Mutating a nanobody against a bacterial DUF4258 protein

The target is a bacterial DUF4258 domain-containing protein: MGRIDLIKIRQLVQQGRYLIKTHARKRIAERGMRESEVIQAILRGNIIEETPDAQPFPKCLIMHFLRTDEPLYVSCASDGQMVYIITVHWYDPDKWIDPWRRRR

The starting binder is a nanobody, numbered sequentially along its chain: QVQLQESGGGLVQAGGSLRLSCAASAAINSDYAMGWYRQAPGKERAAAAAASYDGGTWAADSVKGRFTISRDNAKNTVYLQMNSLKPEDTAVYYCAAKYEPELPFFYWGQGTQVTVSS

Modelled complex:
Amino acid sequence: MGRIDLIKIRQLVQQGRYLIKTHARKRIAERGMRESEVIQAILRGNIIEETPDAQPFPKCLIMHFLRTDEPLYVSCASDGQMVYIITVHWYDPDKWIDPWRRRR
Amino acid sequence: QVQLQESGGGLVQAGGSLRLSCAASAAINSDYAMGWYRQAPGKERAAAAAASYDGGTWAADSVKGRFTISRDNAKNTVYLQMNSLKPEDTAVYYCAAKYEPELPFFYWGQGTQVTVSS
């Protein structure tokens, strides 16, 4: 399986070739997010973590600053034909040093 | 390589204001996020505020509403306006730059001291 390429991910998402998995849909609803905000984060944000060996497909974490001044995090995987949106979350200072780096 | 130089630190009474500046070498443009971090004695360096080139901003909860980050890309300069300063804001303040298309790697300035007296 090839590596995740943000340009390819954005192309697939723009073509509507994505699936929001059940866990991510639940998180979007629980946190009052709009699906459009998740899509915006993928299209405008940048990869801050990669898990190229993830199963079943390579995974990445994308971060973007939304209008609410809050970082939005979107975990995605791709098989090269679809983007699977696995989970979403906001910035949590207990888990993150800053918007880009997790606490160890 | 990006070089960063902070200025504007100093001593200020609680409730006062300061404006920090960070001049970047000519390499900073649309692909860099800019930020301000601070480190008090004996503590970890902690993020205070950050901005993307396209106008997105963020501030840590401890300074939200009091600190405002801004940037002037034509001048390769980023600012931190600090209002309603408190003694707990006393720290060395560092400018940081992060090339957004790659995994996180930060360039750091040398820091400027801010001291807030009661």

All structures and binding outcomes here are computational estimates, and none has been measured.

The first mutant combines W58K, E102F and L103R. The binder's W58, in CDR2, lies against target F65, P71, Y91 and P99, while in CDR3, E102 grazes target I47 and L103 rests on I47, I48 and E49. If you make these mutations, predicted binding drops sharply. No reliable bound arrangement emerges. Putting charges in place of two hydrophobic contacts is a plausible cause, though the three effects cannot be separated. The starting design remains the baseline.

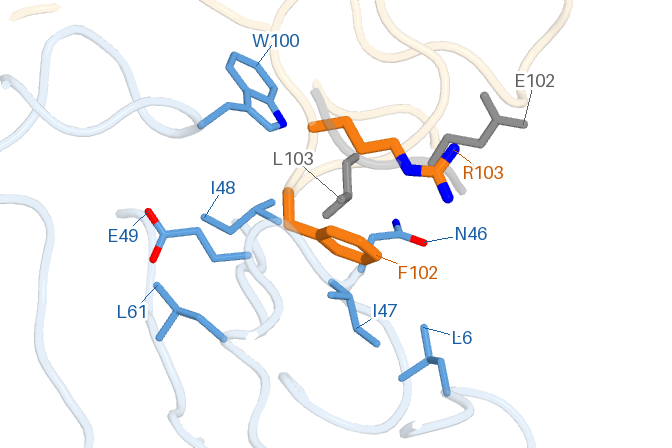
L103R and E102F are overlaid on the earlier pose near target I47, I48 and E49, with old side chains gray, new ones orange and target residues blue. Dashes in these pictures mark polar contacts in a single prediction; the discussion ignores those that don't recur across predictions.

The next mutant carries D54E and G56T in CDR2 and K98I in CDR3. D54 forms a salt bridge with target R44, G56 skims target F65, and K98 lies against target W100. This variant is predicted to bind more strongly, and it becomes the baseline. T56 now sits against F65 and I98 keeps the contact with W100, while E54 has no lasting partner. Elsewhere, binder E100 gains a hydrogen bond to target W100, A50 leaves target F65, and T57 loses its hydrogen bond to target D69. Better nonpolar cover for the two aromatic residues may outweigh these losses, but no single mutation can take the credit.

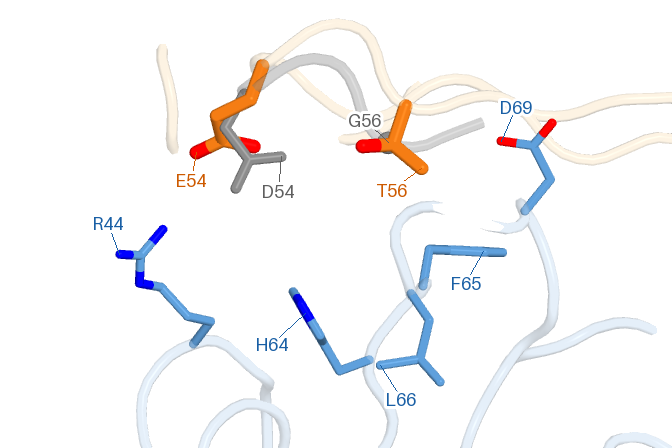
G56T and D54E are shown with target R44, F65 and D69.

T56I, T57R and W58H alter a continuous stretch of CDR2, where T56 meets target F65, T57 brushes target D69, and W58 spans target F65, P71, Y91 and P99. Provided all three are present, the binder's hold is expected to loosen greatly. The mutant cannot be placed on the target with confidence. Histidine may be too small and polar to cover the tryptophan's patch, although its neighbors could share the blame.

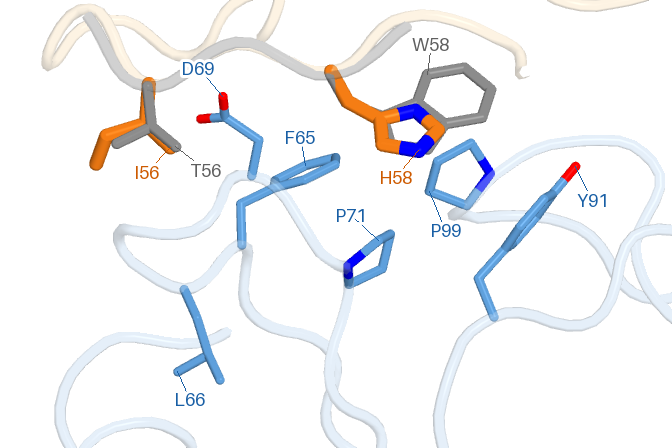
W58H and T56I are overlaid on the earlier pose beside target F65, P71, Y91 and P99.

F106D replaces a CDR3 phenylalanine that leans on target W100 and R101. On the prediction, I'd call it a heavy loss for binding. No dependable complex is found. Aspartate could in principle pair with the arginine, but this site appears to need a broad ring against the tryptophan and arginine side chains.

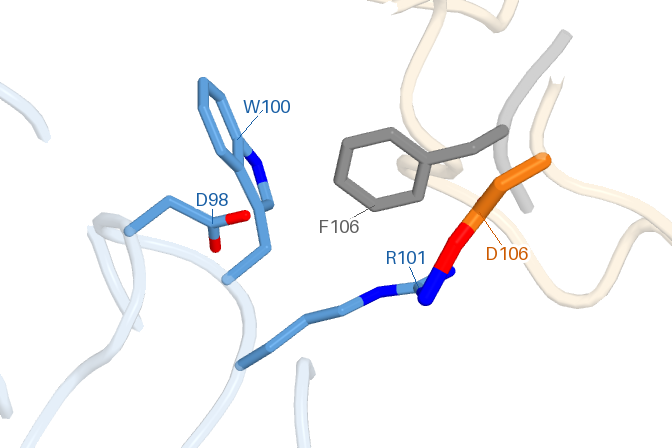
F106D is shown with target D98, W100 and R101.

E100Q changes a CDR3 glutamate that touches target N46 and hydrogen bonds to target W100. When it comes to this mutation, computed binding gets better, and Q100 joins E54, T56 and I98 in the baseline. Glutamine makes the same contacts, so these do not explain the gain. Perhaps a neutral amide is less costly to withdraw from water than a charged carboxylate.

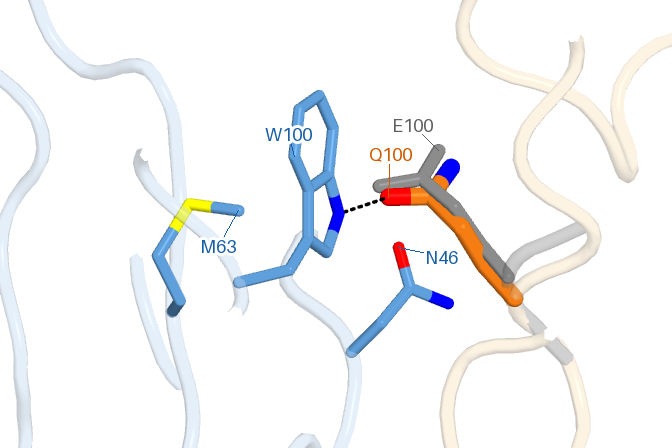
E100Q is shown with target N46, M63 and W100.

P104L replaces the CDR3 proline that rests against target I48 and W100. Checked in silico, it looks like a major downgrade. Leucine reaches both residues, and binder Q100 even adds a hydrogen bond to target N46, so the contacts leave the loss unexplained. Proline restricts the backbone and may hold the loop in a shape suited to binding.

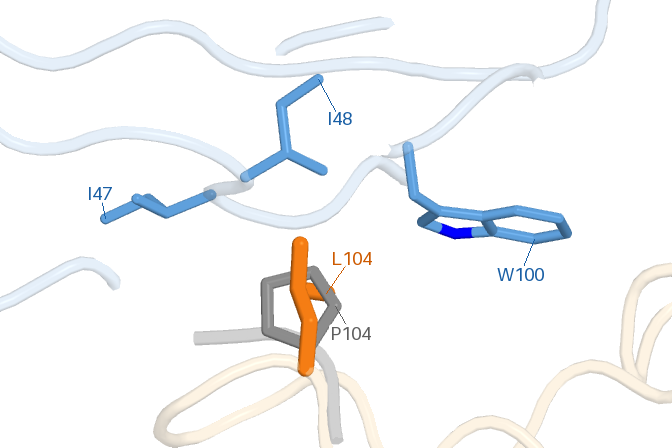
P104L is shown with target I47, I48 and W100.

T56G, E102G and L103G remove three side chains. In the current baseline, T56 touches target F65 and R67, E102 grazes target I47, and L103 lies along the target strand from I47 to E50. If you make these mutations, modelled binding goes down. G56 only skims F65, G103 only skims I48, and G102 has no steady partner. Binder P104 also leaves target I48, although T57 gains a hydrogen bond to target D69. Lost packing and a more flexible CDR3 are both likely contributors.

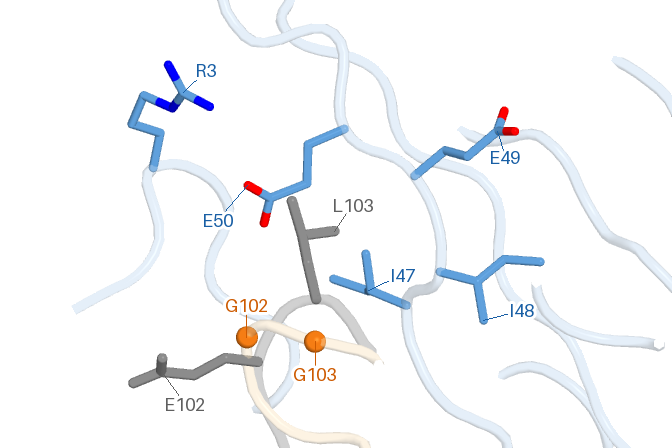
L103G and E102G are shown with target I47, I48, E49 and E50.

Another mutant combines S52I, T57R and F106Y. In CDR2, S52 touches target F65 and T57 shares a backbone hydrogen bond with target D69, while F106 lies on target W100 and R101. This variant is predicted to bind less strongly. I52 reaches both F65 and W100, and R57 keeps a backbone hydrogen bond to D69. Y106 hydrogen bonds to target D98 and R101 and still rests on R101, but no longer on W100. The new polar bonds may be a poor trade for that aromatic contact, though the other mutations could also be responsible.

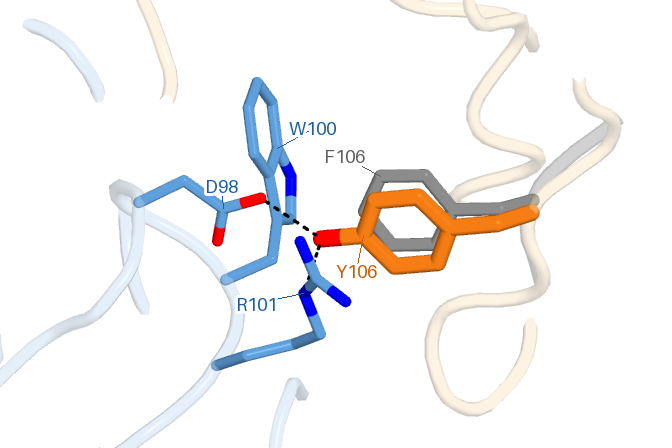
F106Y is shown with target D98, W100 and R101.

A33L, W58Y and L103Y change one residue in each CDR. A33 touches target W100, W58 covers target F65, D69, P71, Y91 and P99, and L103 follows the target strand from I47 to E50. With these present, the predicted hold loosens greatly. The mutant finds no convincing position on the target. Tyrosine may not substitute for the larger tryptophan, or the added bulk at 33 and 103 may crowd the interface.

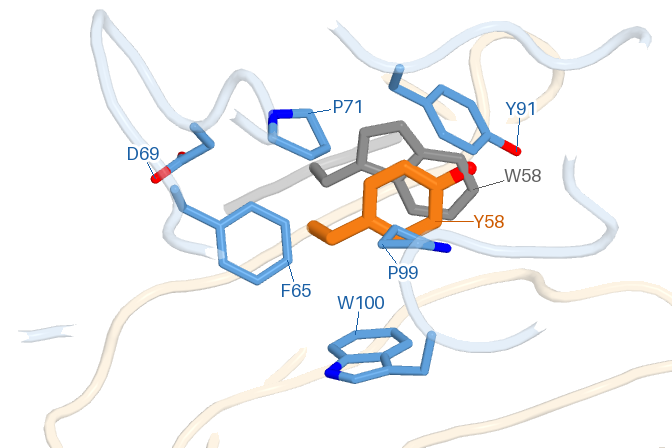
W58Y is shown with target F65, D69, P71, Y91 and P99.

D31F changes a CDR1 aspartate that has no consistent contact with the target. I'd call it a large loss for predicted binding. F31 has no such contact either, yet the interface shifts. Binder Y32 meets target N46, and binder E44 and E54 form salt bridges with target R103 and R44, respectively. Meanwhile, Q100 loses its hydrogen bond to target W100, and binder L103 leaves target E49 and E50. The effect seems indirect, perhaps a change in how the loops sit.

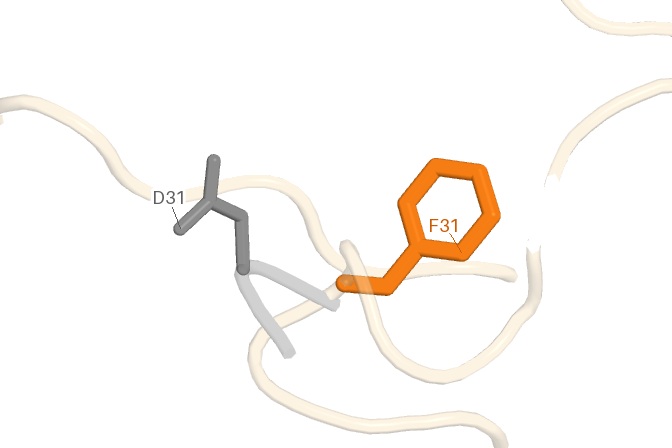
D31F is shown with the old binder overlaid on the new pose and no target residue near enough to draw.

F105E replaces a CDR3 phenylalanine that likewise lacks a steady partner on the target. When it comes to this mutation, computed binding gets worse. E105 does not engage the target either, so the contacts offer no explanation. The ring may help support the loop between its neighbors P104 and F106.

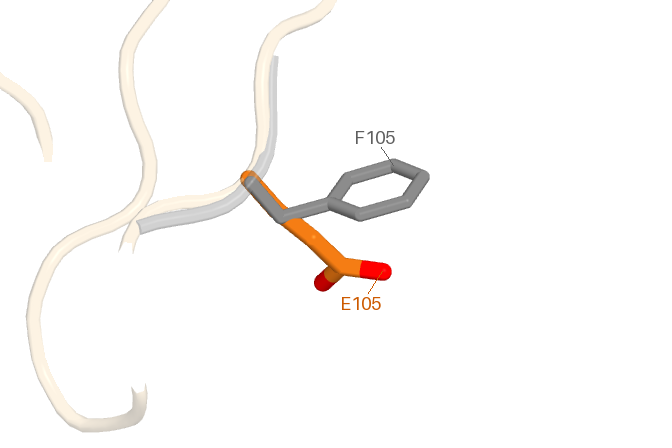
F105E is shown with no target residue near enough to draw.

T56V, W58T and P104W come together. T56 meets target F65 and R67, W58 covers the target patch around P71 and Y91, and P104 rests on target I48 and W100. Checked in silico, the combination looks like a severe downgrade. No trustworthy binding mode appears. Shrinking residue 58 and replacing the proline with a bulky ring could each disturb the fit.

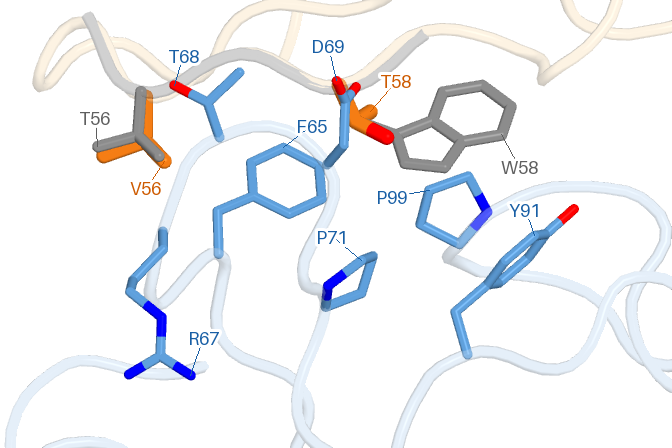
W58T and T56V are overlaid on the earlier pose near target F65, R67, P71, Y91 and P99.

T56G, I98L and Q100E restore two starting residues and exchange isoleucine for its isomer. T56 touches target F65 and R67, I98 lies on target W100, and Q100 touches target N46 while hydrogen bonding to W100. If you make these mutations, predicted binding falls steeply. G56 only brushes its former partners, L98 still meets W100, and E100 keeps N46 but lacks the hydrogen bond. Binder E54 picks up a salt bridge with target R44. The result fits the earlier preference for glutamine at 100, without showing how much each mutation costs.

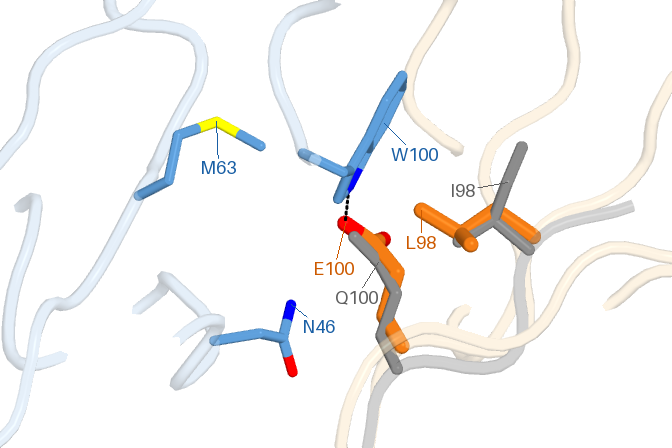
Q100E and I98L are shown with target N46, M63 and W100.

Q100L, L103N and P104M all fall in CDR3. Q100 engages target N46 and W100, L103 covers target I47 to E50, and P104 touches target I48 and W100. This variant is expected to bind far less strongly. L100 touches both partners but cannot hydrogen bond through its side chain, N103 loses the strand, and M104 keeps only W100. Binder F106 also leaves W100, and framework A47 leaves target D98. The loop seems to lose much of its seating along the hydrophobic strand.

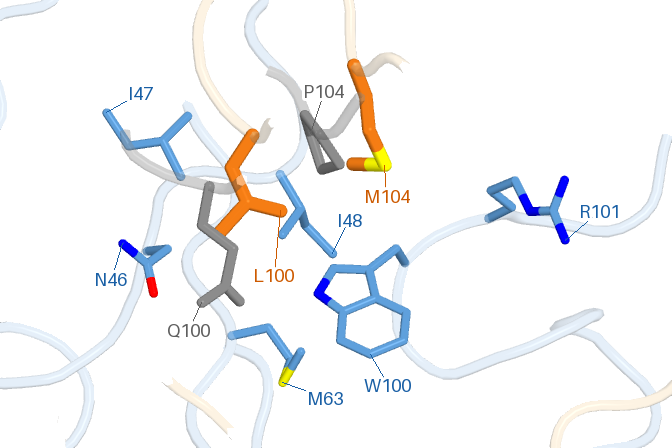
Q100L and P104M are shown with target N46, I48 and W100.

A50V enlarges a CDR2 alanine that sits against target W100. Provided valine is present, the modelled hold loosens. V50 reaches target F65 as well as W100, but binder A47 loses target D98. The branched side chain may wedge the surfaces apart, so an added contact need not mean a better fit.

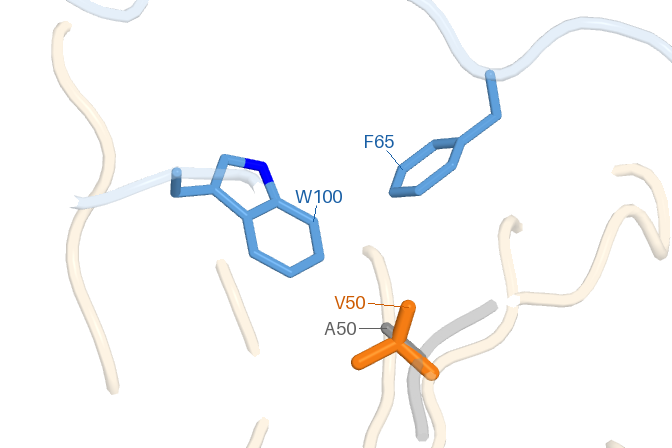
A50V is shown with target F65 and W100.

W58I, A59F and Q100F span CDR2 and CDR3. W58 covers target F65, D69, P71, Y91 and P99, A59 makes a backbone hydrogen bond to D69, and Q100 engages target N46 and W100. I'd call this mutant a major loss for predicted binding. Its placement on the target is too uncertain to assign contacts. Removing the tryptophan is again a likely cause, although either new phenylalanine could also interfere.

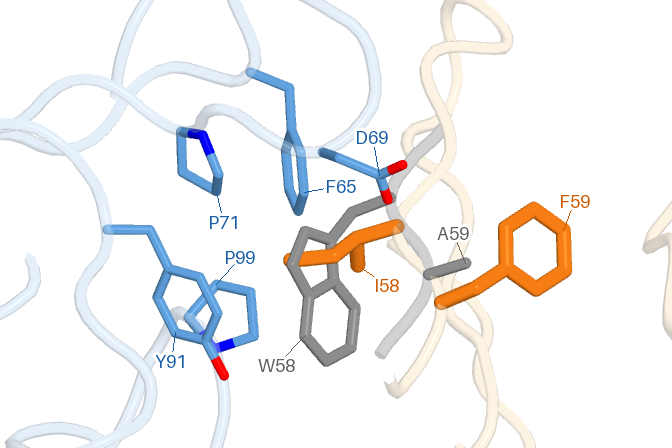
W58I and A59F are overlaid on the earlier pose beside target F65, D69, P71, Y91 and P99.

The best design overall carries D54E, G56T, K98I and E100Q. It has a confidently modelled interface and is predicted to bind far better than the starting nanobody. Its sequence is: QVQLQESGGGLVQAGGSLRLSCAASAAINSDYAMGWYRQAPGKERAAAAAASYEGTTWAADSVKGRFTISRDNAKNTVYLQMNSLKPEDTAVYYCAAIYQPELPFFYWGQGTQVTVSS

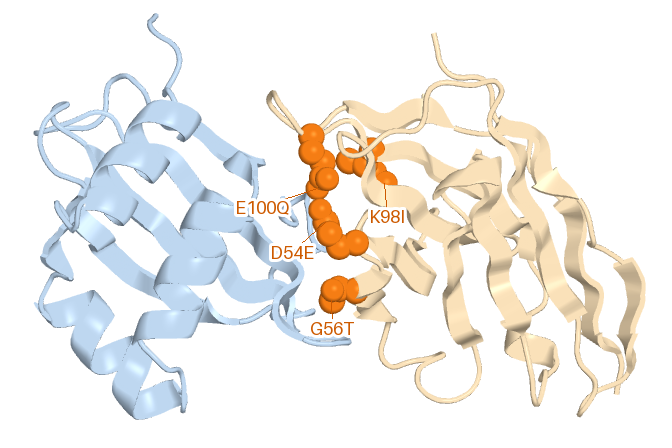
The whole final complex shows the target in pale blue and the binder in pale orange, with the side chains of D54E, G56T, K98I and E100Q as orange spheres.

The predictions favor a binder that surrounds target W100 with closely fitting, uncharged side chains. On the binder, these are small alanines at 33 and 50, isoleucine at 98, a hydrogen-bonding glutamine at 100, proline at 104 and phenylalanine at 106. Single mutations support the choices at 50, 100, 104 and 106, each against one alternative.

They also favor tryptophan at binder position 58 over target F65, P71, Y91 and P99, threonine at 56 against target F65 and R67, and leucine at 103 along the target strand from I47 to E50. Every mutant lacking W58 loses a reliable pose, though the evidence for all three positions comes from combined mutations. Hydrogen bonds from framework Y37 to target D98, and from the binder backbone at 57 and 59 to target D69, add polar anchors.

The predictions disfavor negative charge at binder positions 100, 105 and 106, extra bulk at 50, and replacement of the proline at 104. They show no need for a salt bridge to target R44. They also favor keeping binder D31 and F105, which appear to matter even without a steady contact with the target.